Editing an antibody against a HigB family toxin

The target was a HigB family toxin from a type II toxin-antitoxin system of Comamonadaceae bacteria. Its binding site combined a helix with neighboring strands and loops, presenting both charged and hydrophobic side chains.

Target sequence: MLLLGKLRLDVFVQENEDARAPIGAWRMEAEEAQWTGPVEVRASFVDAVIEGGQILFTMNRIYKLKVKAEYRGGVLLVERVWKQVGQTSARARARSKA

Starting antibody variable domains: VH: EVQLVQSGAEVKKPGESLKISCKASGYSDTNYYIGWVRQMPGKGLEWMGIIYLGKGTTRYSPSFQGQVTISADKSISTAYLQWSSLKASDTAMYYCARALPGPFYFDYWGQGTLVTVSS VL: DIQMTQSPSSLSASVGDRVTITCQASQDVYSLLNWYQQKPGKAPKLLIYDATSLQTGVPSRFSGSGSGTDFTLTISSLQPEDIATYYCQQDYLIFLWTFGQGTKVEIK

Here is the predicted structure of the unmutated complex.
Amino acid sequence: MLLLGKLRLDVFVQENEDARAPIGAWRMEAEEAQWTGPVEVRASFVDAVIEGGQILFTMNRIYKLKVKAEYRGGVLLVERVWKQVGQTSARARARSKA
Amino acid sequence: EVQLVQSGAEVKKPGESLKISCKASGYSDTNYYIGWVRQMPGKGLEWMGIIYLGKGTTRYSPSFQGQVTISADKSISTAYLQWSSLKASDTAMYYCARALPGPFYFDYWGQGTLVTVSS
Amino acid sequence: DIQMTQSPSSLSASVGDRVTITCQASQDVYSLLNWYQQKPGKAPKLLIYDATSLQTGVPSRFSGSGSGTDFTLTISSLQPEDIATYYCQQDYLIFLWTFGQGTKVEIK
């Protein structure tokens, strides 16, 4: 697949070094893949949540990657990447009470 | 809770230098960005630039590249916005705002610093 | 640059009215559109992210919709405390963020 929005991944990994390996592995798999629909995506990523053209990948149980797939054109767009944490996560709100 | 506290209002003359500050509290690490947003009197919001507190890496809006300097002192969780030579057109409210790596939306904002530049 | 155009520039409505604000991007920003609320004399506040997701603490009367180039912010029942200027902002092009010009909402 042709991967668009890669800058968002590069910046995220620079700031979350422990995400480098799992995001790197995801990227290699996705760029080498020729996914034509959800069945092929789940064959590679069994836990992927797919709704319409939107795919949510989870890596290391804490990294979330939201991707929009255009299967006919062979294109993936990285929309959002984040670290999923508890309700009192490293987000500034959770730290104000420590 | 996260708080961004900005330095007080400034009244300046054209050609003077200025450095305003944004101090973040409620954090235990430096894994966040502080962005600067200009709001000219009666106008909308304009993103000026951003700094990553963890590494000091800066990015500027093309409209503000070379016009201002953004810096930080991570030891005191403080970001700065700086002019070497103010113009009357720099009269505006200046906000700082926090963004987390990945999402990048501005989820917490400082109270603003009013800068008035007049002859 | 991606230009963001809001409509209307201002509106006046009664308490309890349904208010609709639109935002149009000059190119596809997919779902990567945020809404901010700025009450008079206050700093902006994140209201909605990713077109439809409510930020923590935002009342359920606020909702966002749309994708691509056309987006809508809806207030289902306008309250007095909703007097503000509302801004859309694309974050598809990170480090090239742009805001709409704002929509001022007032009570009749």

Residues are numbered sequentially along each chain. All structures and binding outcomes here were predicted by computation, and none was measured.

In the starting model, heavy-chain Tyr33 and Asn31 hydrogen-bonded to target Glu15 and Asn16, respectively. Light-chain Asp91 formed a salt bridge with target Arg8, as did light-chain Asp50 with target Arg80.

The first variant had asparagine in place of heavy-chain Gly102 and aspartate in place of light-chain Ser31. Predicted binding deteriorated. The glycine backbone had hydrogen-bonded to target Arg8 and the serine to target Glu79, but the variant could not be placed reliably. Crowding in the loop or repulsion between aspartate and Glu79 may have been responsible. The starting design was kept.

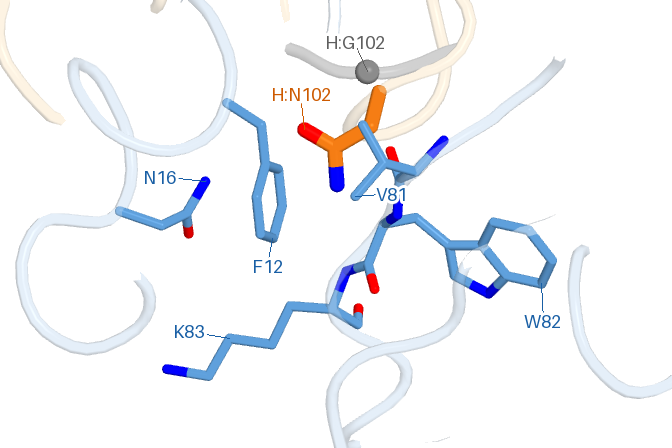
Asparagine (orange) in place of heavy-chain Gly102 (gray), with target residues including Phe12, Val81 and Trp82 in blue. In every panel, a dashed line is a polar contact in that particular model; the text counts only contacts that most of the models share.

The next variant had phenylalanine in place of heavy-chain Tyr52 and tryptophan in place of light-chain Tyr30. The modeled complex suggested tighter binding. Phenylalanine lay against target Glu15 as tyrosine had. Tryptophan kept its predecessor's contact with target Leu77 and also reached Leu4, Lys68, Glu70 and Val75, although light-chain Ser31 lost its hydrogen bond to target Glu79. The broader ring plausibly helped by covering more surface, but the edits were not tested separately. Both were carried forward.

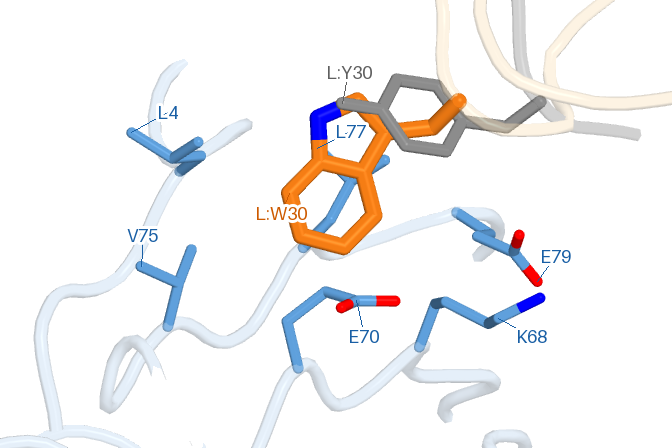
Tryptophan in place of light-chain Tyr30, with target Leu4, Lys68, Glu70, Val75, Leu77 and Glu79.

A variant with arginine in place of heavy-chain Phe52 and glutamine in place of heavy-chain Gly102 was predicted to perform far worse than the best design so far. No dependable complex emerged to show what became of the ring's contact with target Glu15 or the backbone bond to target Arg8. Arginine might seem a natural partner for glutamate, but opposite charges need suitable geometry, and glutamine may not have fitted where glycine had.

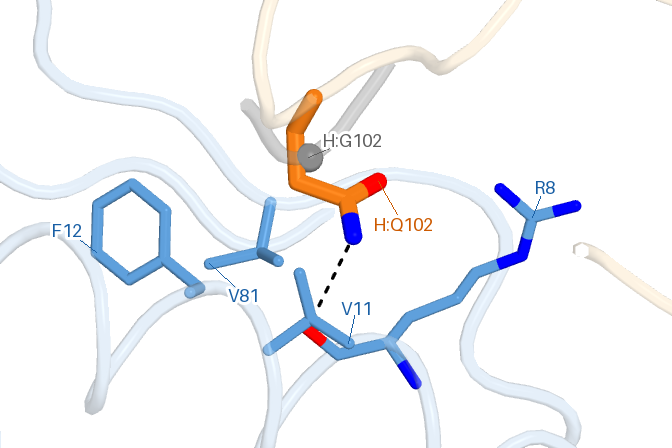
Glutamine in place of heavy-chain Gly102, with target Arg8, Val11, Phe12 and Val81.

The heavy chain then received lysine in place of Tyr27, tyrosine in place of Asp29 and isoleucine in place of Phe52. Computed binding trailed far behind that of the best design so far. Of the original residues, only Phe52 had touched the target consistently, at Glu15. A branched side chain may have replaced its flat ring poorly, or the other edits may have reshaped their loop. The variant's placement was too uncertain to tell.

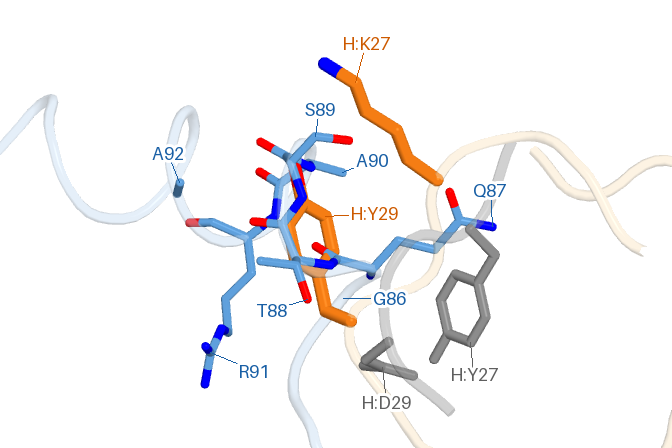
Tyrosine in place of heavy-chain Asp29 and lysine in place of heavy-chain Tyr27, overlaid on the earlier design's pose, with target Gly86 through Ala92.

Another variant had tyrosine in place of heavy-chain Phe52, arginine in place of heavy-chain Lys55 and tyrosine in place of light-chain Trp30. Binding was expected to be much poorer. Lys55 had hydrogen-bonded to the backbone of target Gln14 and formed a salt bridge with Glu17. Disturbing that arrangement while giving up the broad tryptophan ring may have been costly, though there was no trustworthy model of the new contacts.

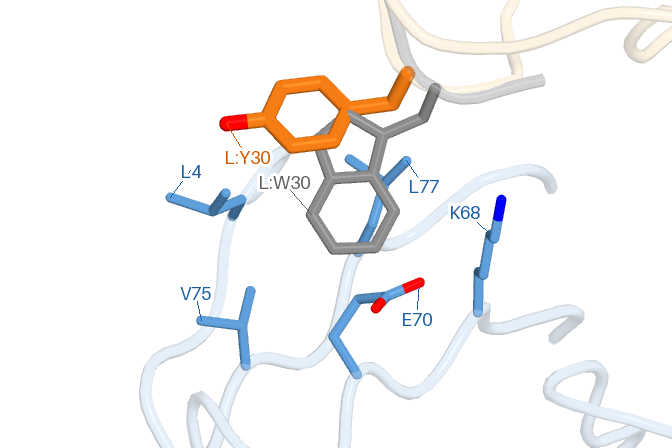
Tyrosine in place of light-chain Trp30, with target Leu4, Lys68, Glu70, Val75 and Leu77.

A variant with only phenylalanine in place of light-chain Trp30 was built from the best design so far. It was predicted to be the weaker binder. Phenylalanine still touched target Leu77 but lost Leu4, Lys68, Glu70 and Val75. This isolated edit suggested that the patch rewarded tryptophan's reach, beyond aromatic character alone, and tryptophan stayed.

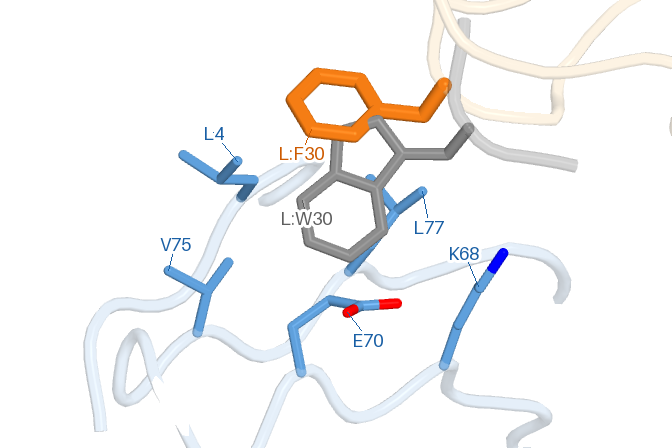
Phenylalanine in place of light-chain Trp30, with target Leu4, Lys68, Glu70, Val75 and Leu77.

With proline in place of heavy-chain Tyr27, predicted binding remained comparable. Neither residue made lasting contact with the target, which may explain why the first heavy-chain binding loop tolerated such different chemistry here. The edit was not kept.

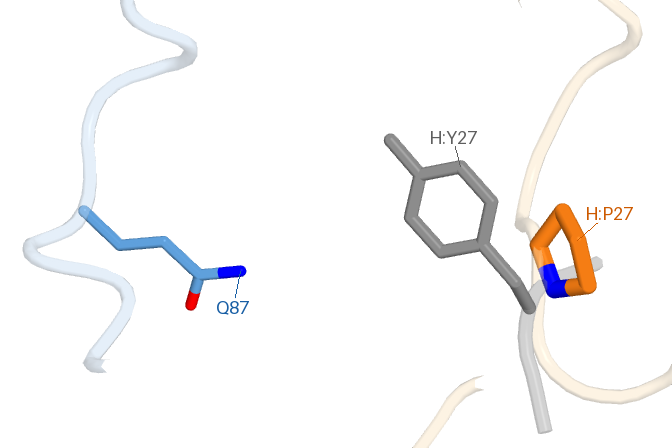
Proline in place of heavy-chain Tyr27, with target Gln87.

Next the heavy chain took leucine in place of Ser28, histidine in place of Tyr33 and leucine in place of Gly102. Modeling suggested much looser binding than for the best design so far. Ser28 had lacked a regular partner, whereas Tyr33 had bonded to target Glu15 and Gly102 to target Arg8. No reliable arrangement was found. Each replacement of Gly102 had now accompanied a setback, hinting at a need for smallness or flexibility, but always alongside other edits.

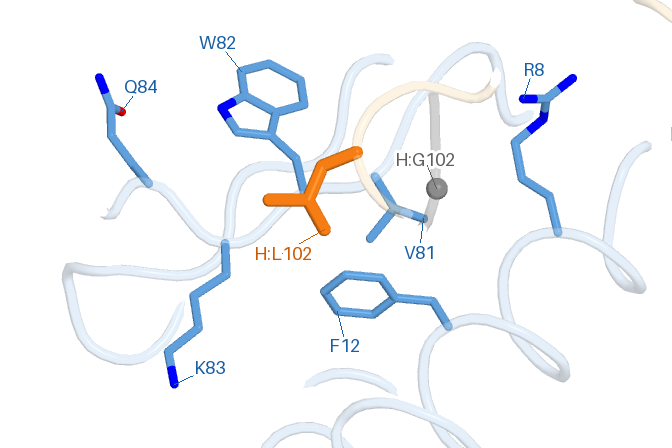
Leucine in place of heavy-chain Gly102, overlaid on the earlier design's pose, with target Arg8, Phe12 and Val81 through Gln84.

The variant with asparagine in place of heavy-chain Tyr33 performed far worse in prediction than the best design so far. Its contacts could not be established, but this time the loss belonged to a single edit. Asparagine can form hydrogen bonds, yet it was probably too short to reach target Glu15 as tyrosine had, and it offered no ring for packing.

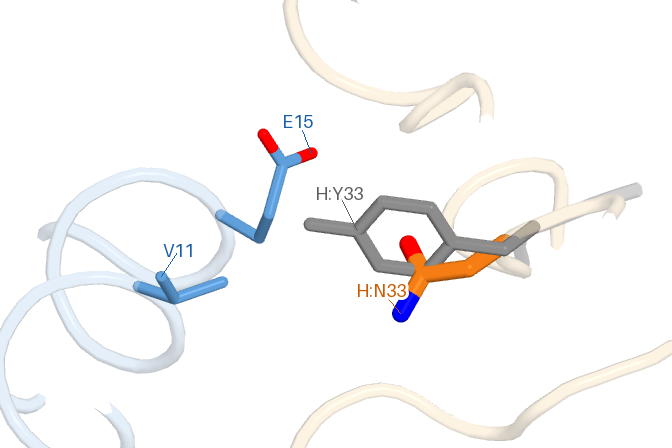
Asparagine in place of heavy-chain Tyr33, with target Val11 and Glu15.

With leucine in place of heavy-chain Pro103, computed binding far surpassed that of the best design so far. Proline, in the third heavy-chain binding loop, had rested against target Trp82 and hydrogen-bonded through its backbone to Arg8. Leucine kept both interactions, added packing against target Arg80 and bonded to it through the backbone. Heavy-chain Gly102 also gained a backbone-to-backbone hydrogen bond with target Val81.

Unlike proline, leucine has a backbone NH and no ring restricting its conformation, so it probably let the loop settle along the target's strand. Elsewhere, heavy-chain Phe104 shifted from target Val11 to Arg8, and light-chain Trp30 lost target Leu4. The edit was carried forward.

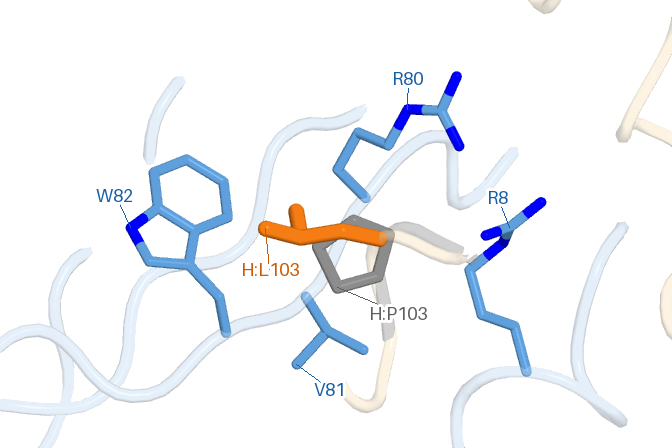
Leucine in place of heavy-chain Pro103, with target Arg8, Arg80, Val81 and Trp82.

The following variant combined aspartate in place of heavy-chain Asn31, asparagine in place of light-chain Asp50 and proline in place of light-chain Asp91. Binding was expected to be much poorer. Asn31 had bonded to target Asn16, while Asp50 had formed salt bridges with target Lys66 and Arg80, and Asp91 with target Arg8 and Arg80. Removing the negative charges facing this basic cluster was a plausible cause, although the variant gave no convincing complex and no edit could be singled out.

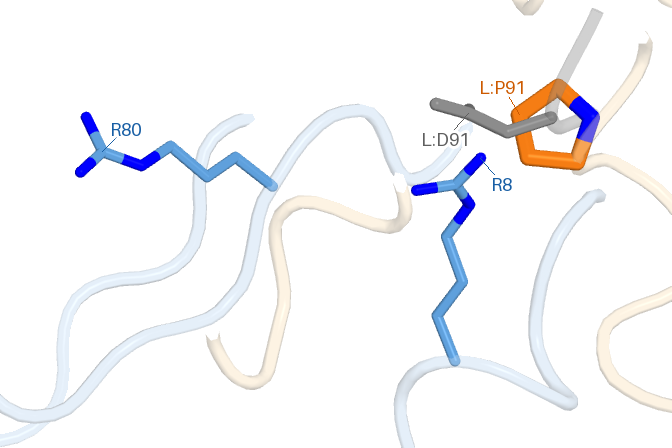
Proline in place of light-chain Asp91, with target Arg8 and Arg80.

Tyrosine in place of light-chain Ser31 was then introduced into the best design so far. The result was predicted to be a much weaker binder. Serine had only grazed target Glu79, whereas tyrosine lay against target Lys68. These contacts did not explain so large a loss, though the bulky ring may have been hard to accommodate.

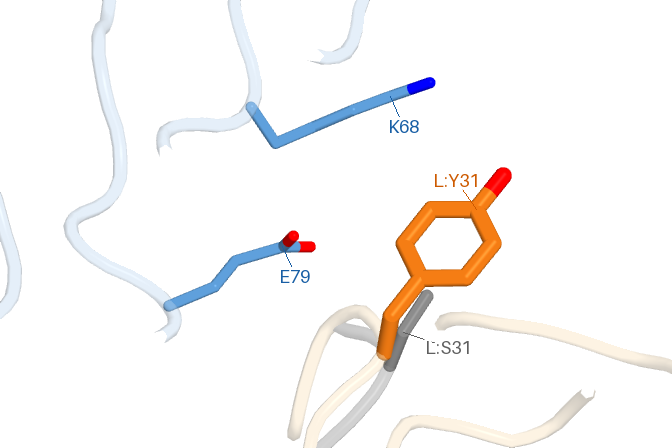
Tyrosine in place of light-chain Ser31, with target Lys68 and Glu79.

After the heavy chain received tyrosine in place of Phe52, arginine in place of Lys55 and histidine in place of Leu103, predicted binding deteriorated sharply. Tyrosine still touched target Glu15, and arginine kept the bond to target Gln14 but not the salt bridge with Glu17. Histidine retained target Trp82 while losing leucine's interactions with Arg8 and Arg80. Heavy-chain Gly102 and Phe104 also lost contacts with target Arg8, and heavy-chain Tyr33 its packing against target Glu15. Together, the edits appeared to unsettle much of the heavy-chain interface.

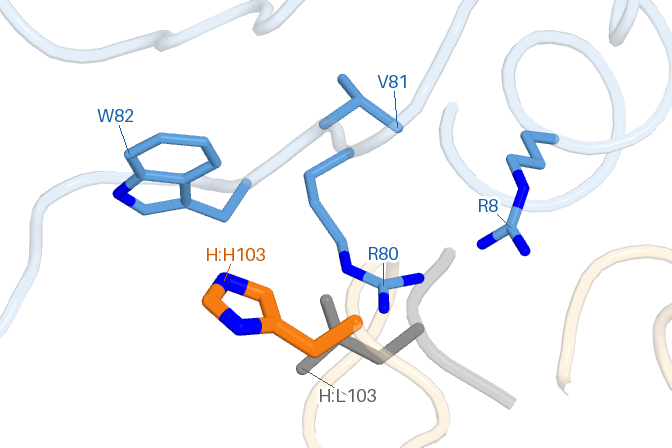
Histidine in place of heavy-chain Leu103, with target Arg8, Arg80, Val81 and Trp82.

Another variant had serine in place of heavy-chain Asn31, serine in place of heavy-chain Pro101 and proline in place of light-chain Trp97. The modeled complex suggested tighter binding than for the best design so far. Heavy-chain Ser31 preserved the hydrogen bond to target Asn16, and light-chain position 97 had no consistent target contact before or after. Where Pro101 had leaned on target Phe12 and Glu15, serine hydrogen-bonded to Glu15 and Asn16.

Light-chain Trp30 also gained contact with target Leu4 and Glu79. These gains may have outweighed the loss of backbone bonds from heavy-chain Gly102 to target Arg8 and Val81, and from heavy-chain Leu103 to Arg8. All three edits were carried forward, their separate contributions unknown.

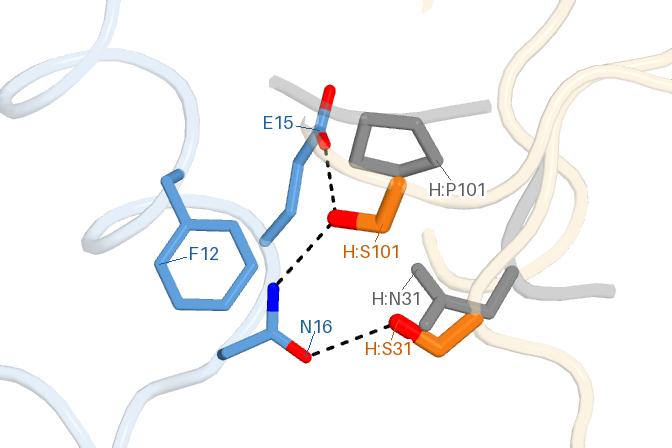
Serines in place of heavy-chain Pro101 and Asn31, with target Phe12, Glu15 and Asn16.

A variant with serines in place of heavy-chain Lys55 and Gly56 was predicted to perform on par with the best design so far. Lysine's bonds to target Gln14 and Glu17 disappeared, and position 56 still had no steady partner. Those bonds may have been worth little, as often happens when water competes for charged groups. The edits were not kept.

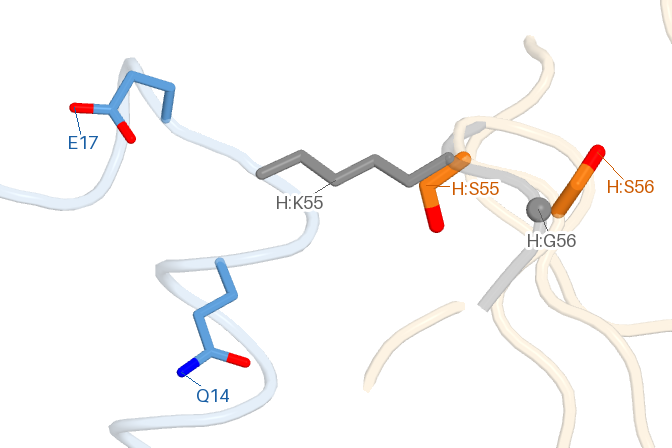
Serines in place of heavy-chain Lys55 and Gly56, with target Gln14 and Glu17.

The best design overall carried heavy-chain Ser31, Phe52, Ser101 and Leu103 with light-chain Trp30 and Pro97. It was predicted to bind far better than the starting design, and its interface was modeled with confidence.

Final sequences: VH: EVQLVQSGAEVKKPGESLKISCKASGYSDTSYYIGWVRQMPGKGLEWMGIIFLGKGTTRYSPSFQGQVTISADKSISTAYLQWSSLKASDTAMYYCARALSGLFYFDYWGQGTLVTVSS VL: DIQMTQSPSSLSASVGDRVTITCQASQDVWSLLNWYQQKPGKAPKLLIYDATSLQTGVPSRFSGSGSGTDFTLTISSLQPEDIATYYCQQDYLIFLPTFGQGTKVEIK

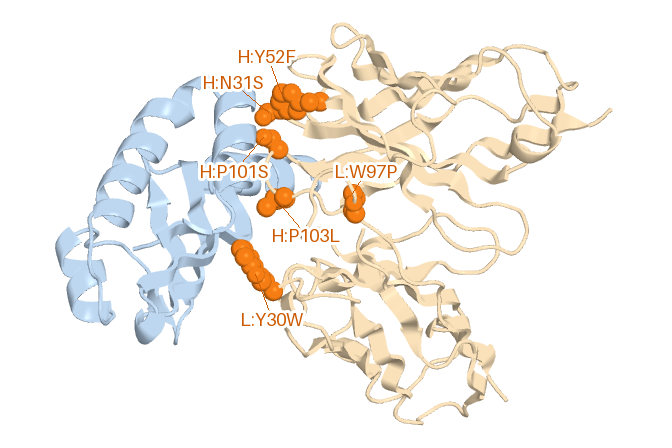
The whole final complex, with the target in pale blue, the antibody in pale orange and the side chains that differ from the start as orange spheres.

Along the target's strands, the predictions favored tryptophan at light-chain position 30, covering the patch around target Leu77, and leucine at heavy-chain position 103, meeting target Arg80 and Trp82. Around target Glu15 and Asn16, they favored heavy-chain Tyr33, with its ring and hydroxyl. Less directly, through combined edits, they supported phenylalanine at heavy-chain position 52, small hydrogen-bonding residues at heavy-chain positions 31 and 101, and acidic light-chain Asp50 and Asp91 facing target Arg8, Lys66 and Arg80.

The predictions disfavored a smaller ring at light-chain position 30, a bulky tyrosine at light-chain position 31 and a short side chain at heavy-chain position 33. They also counseled caution in replacing heavy-chain Gly102 or removing the light-chain acids, although those changes were never tested alone.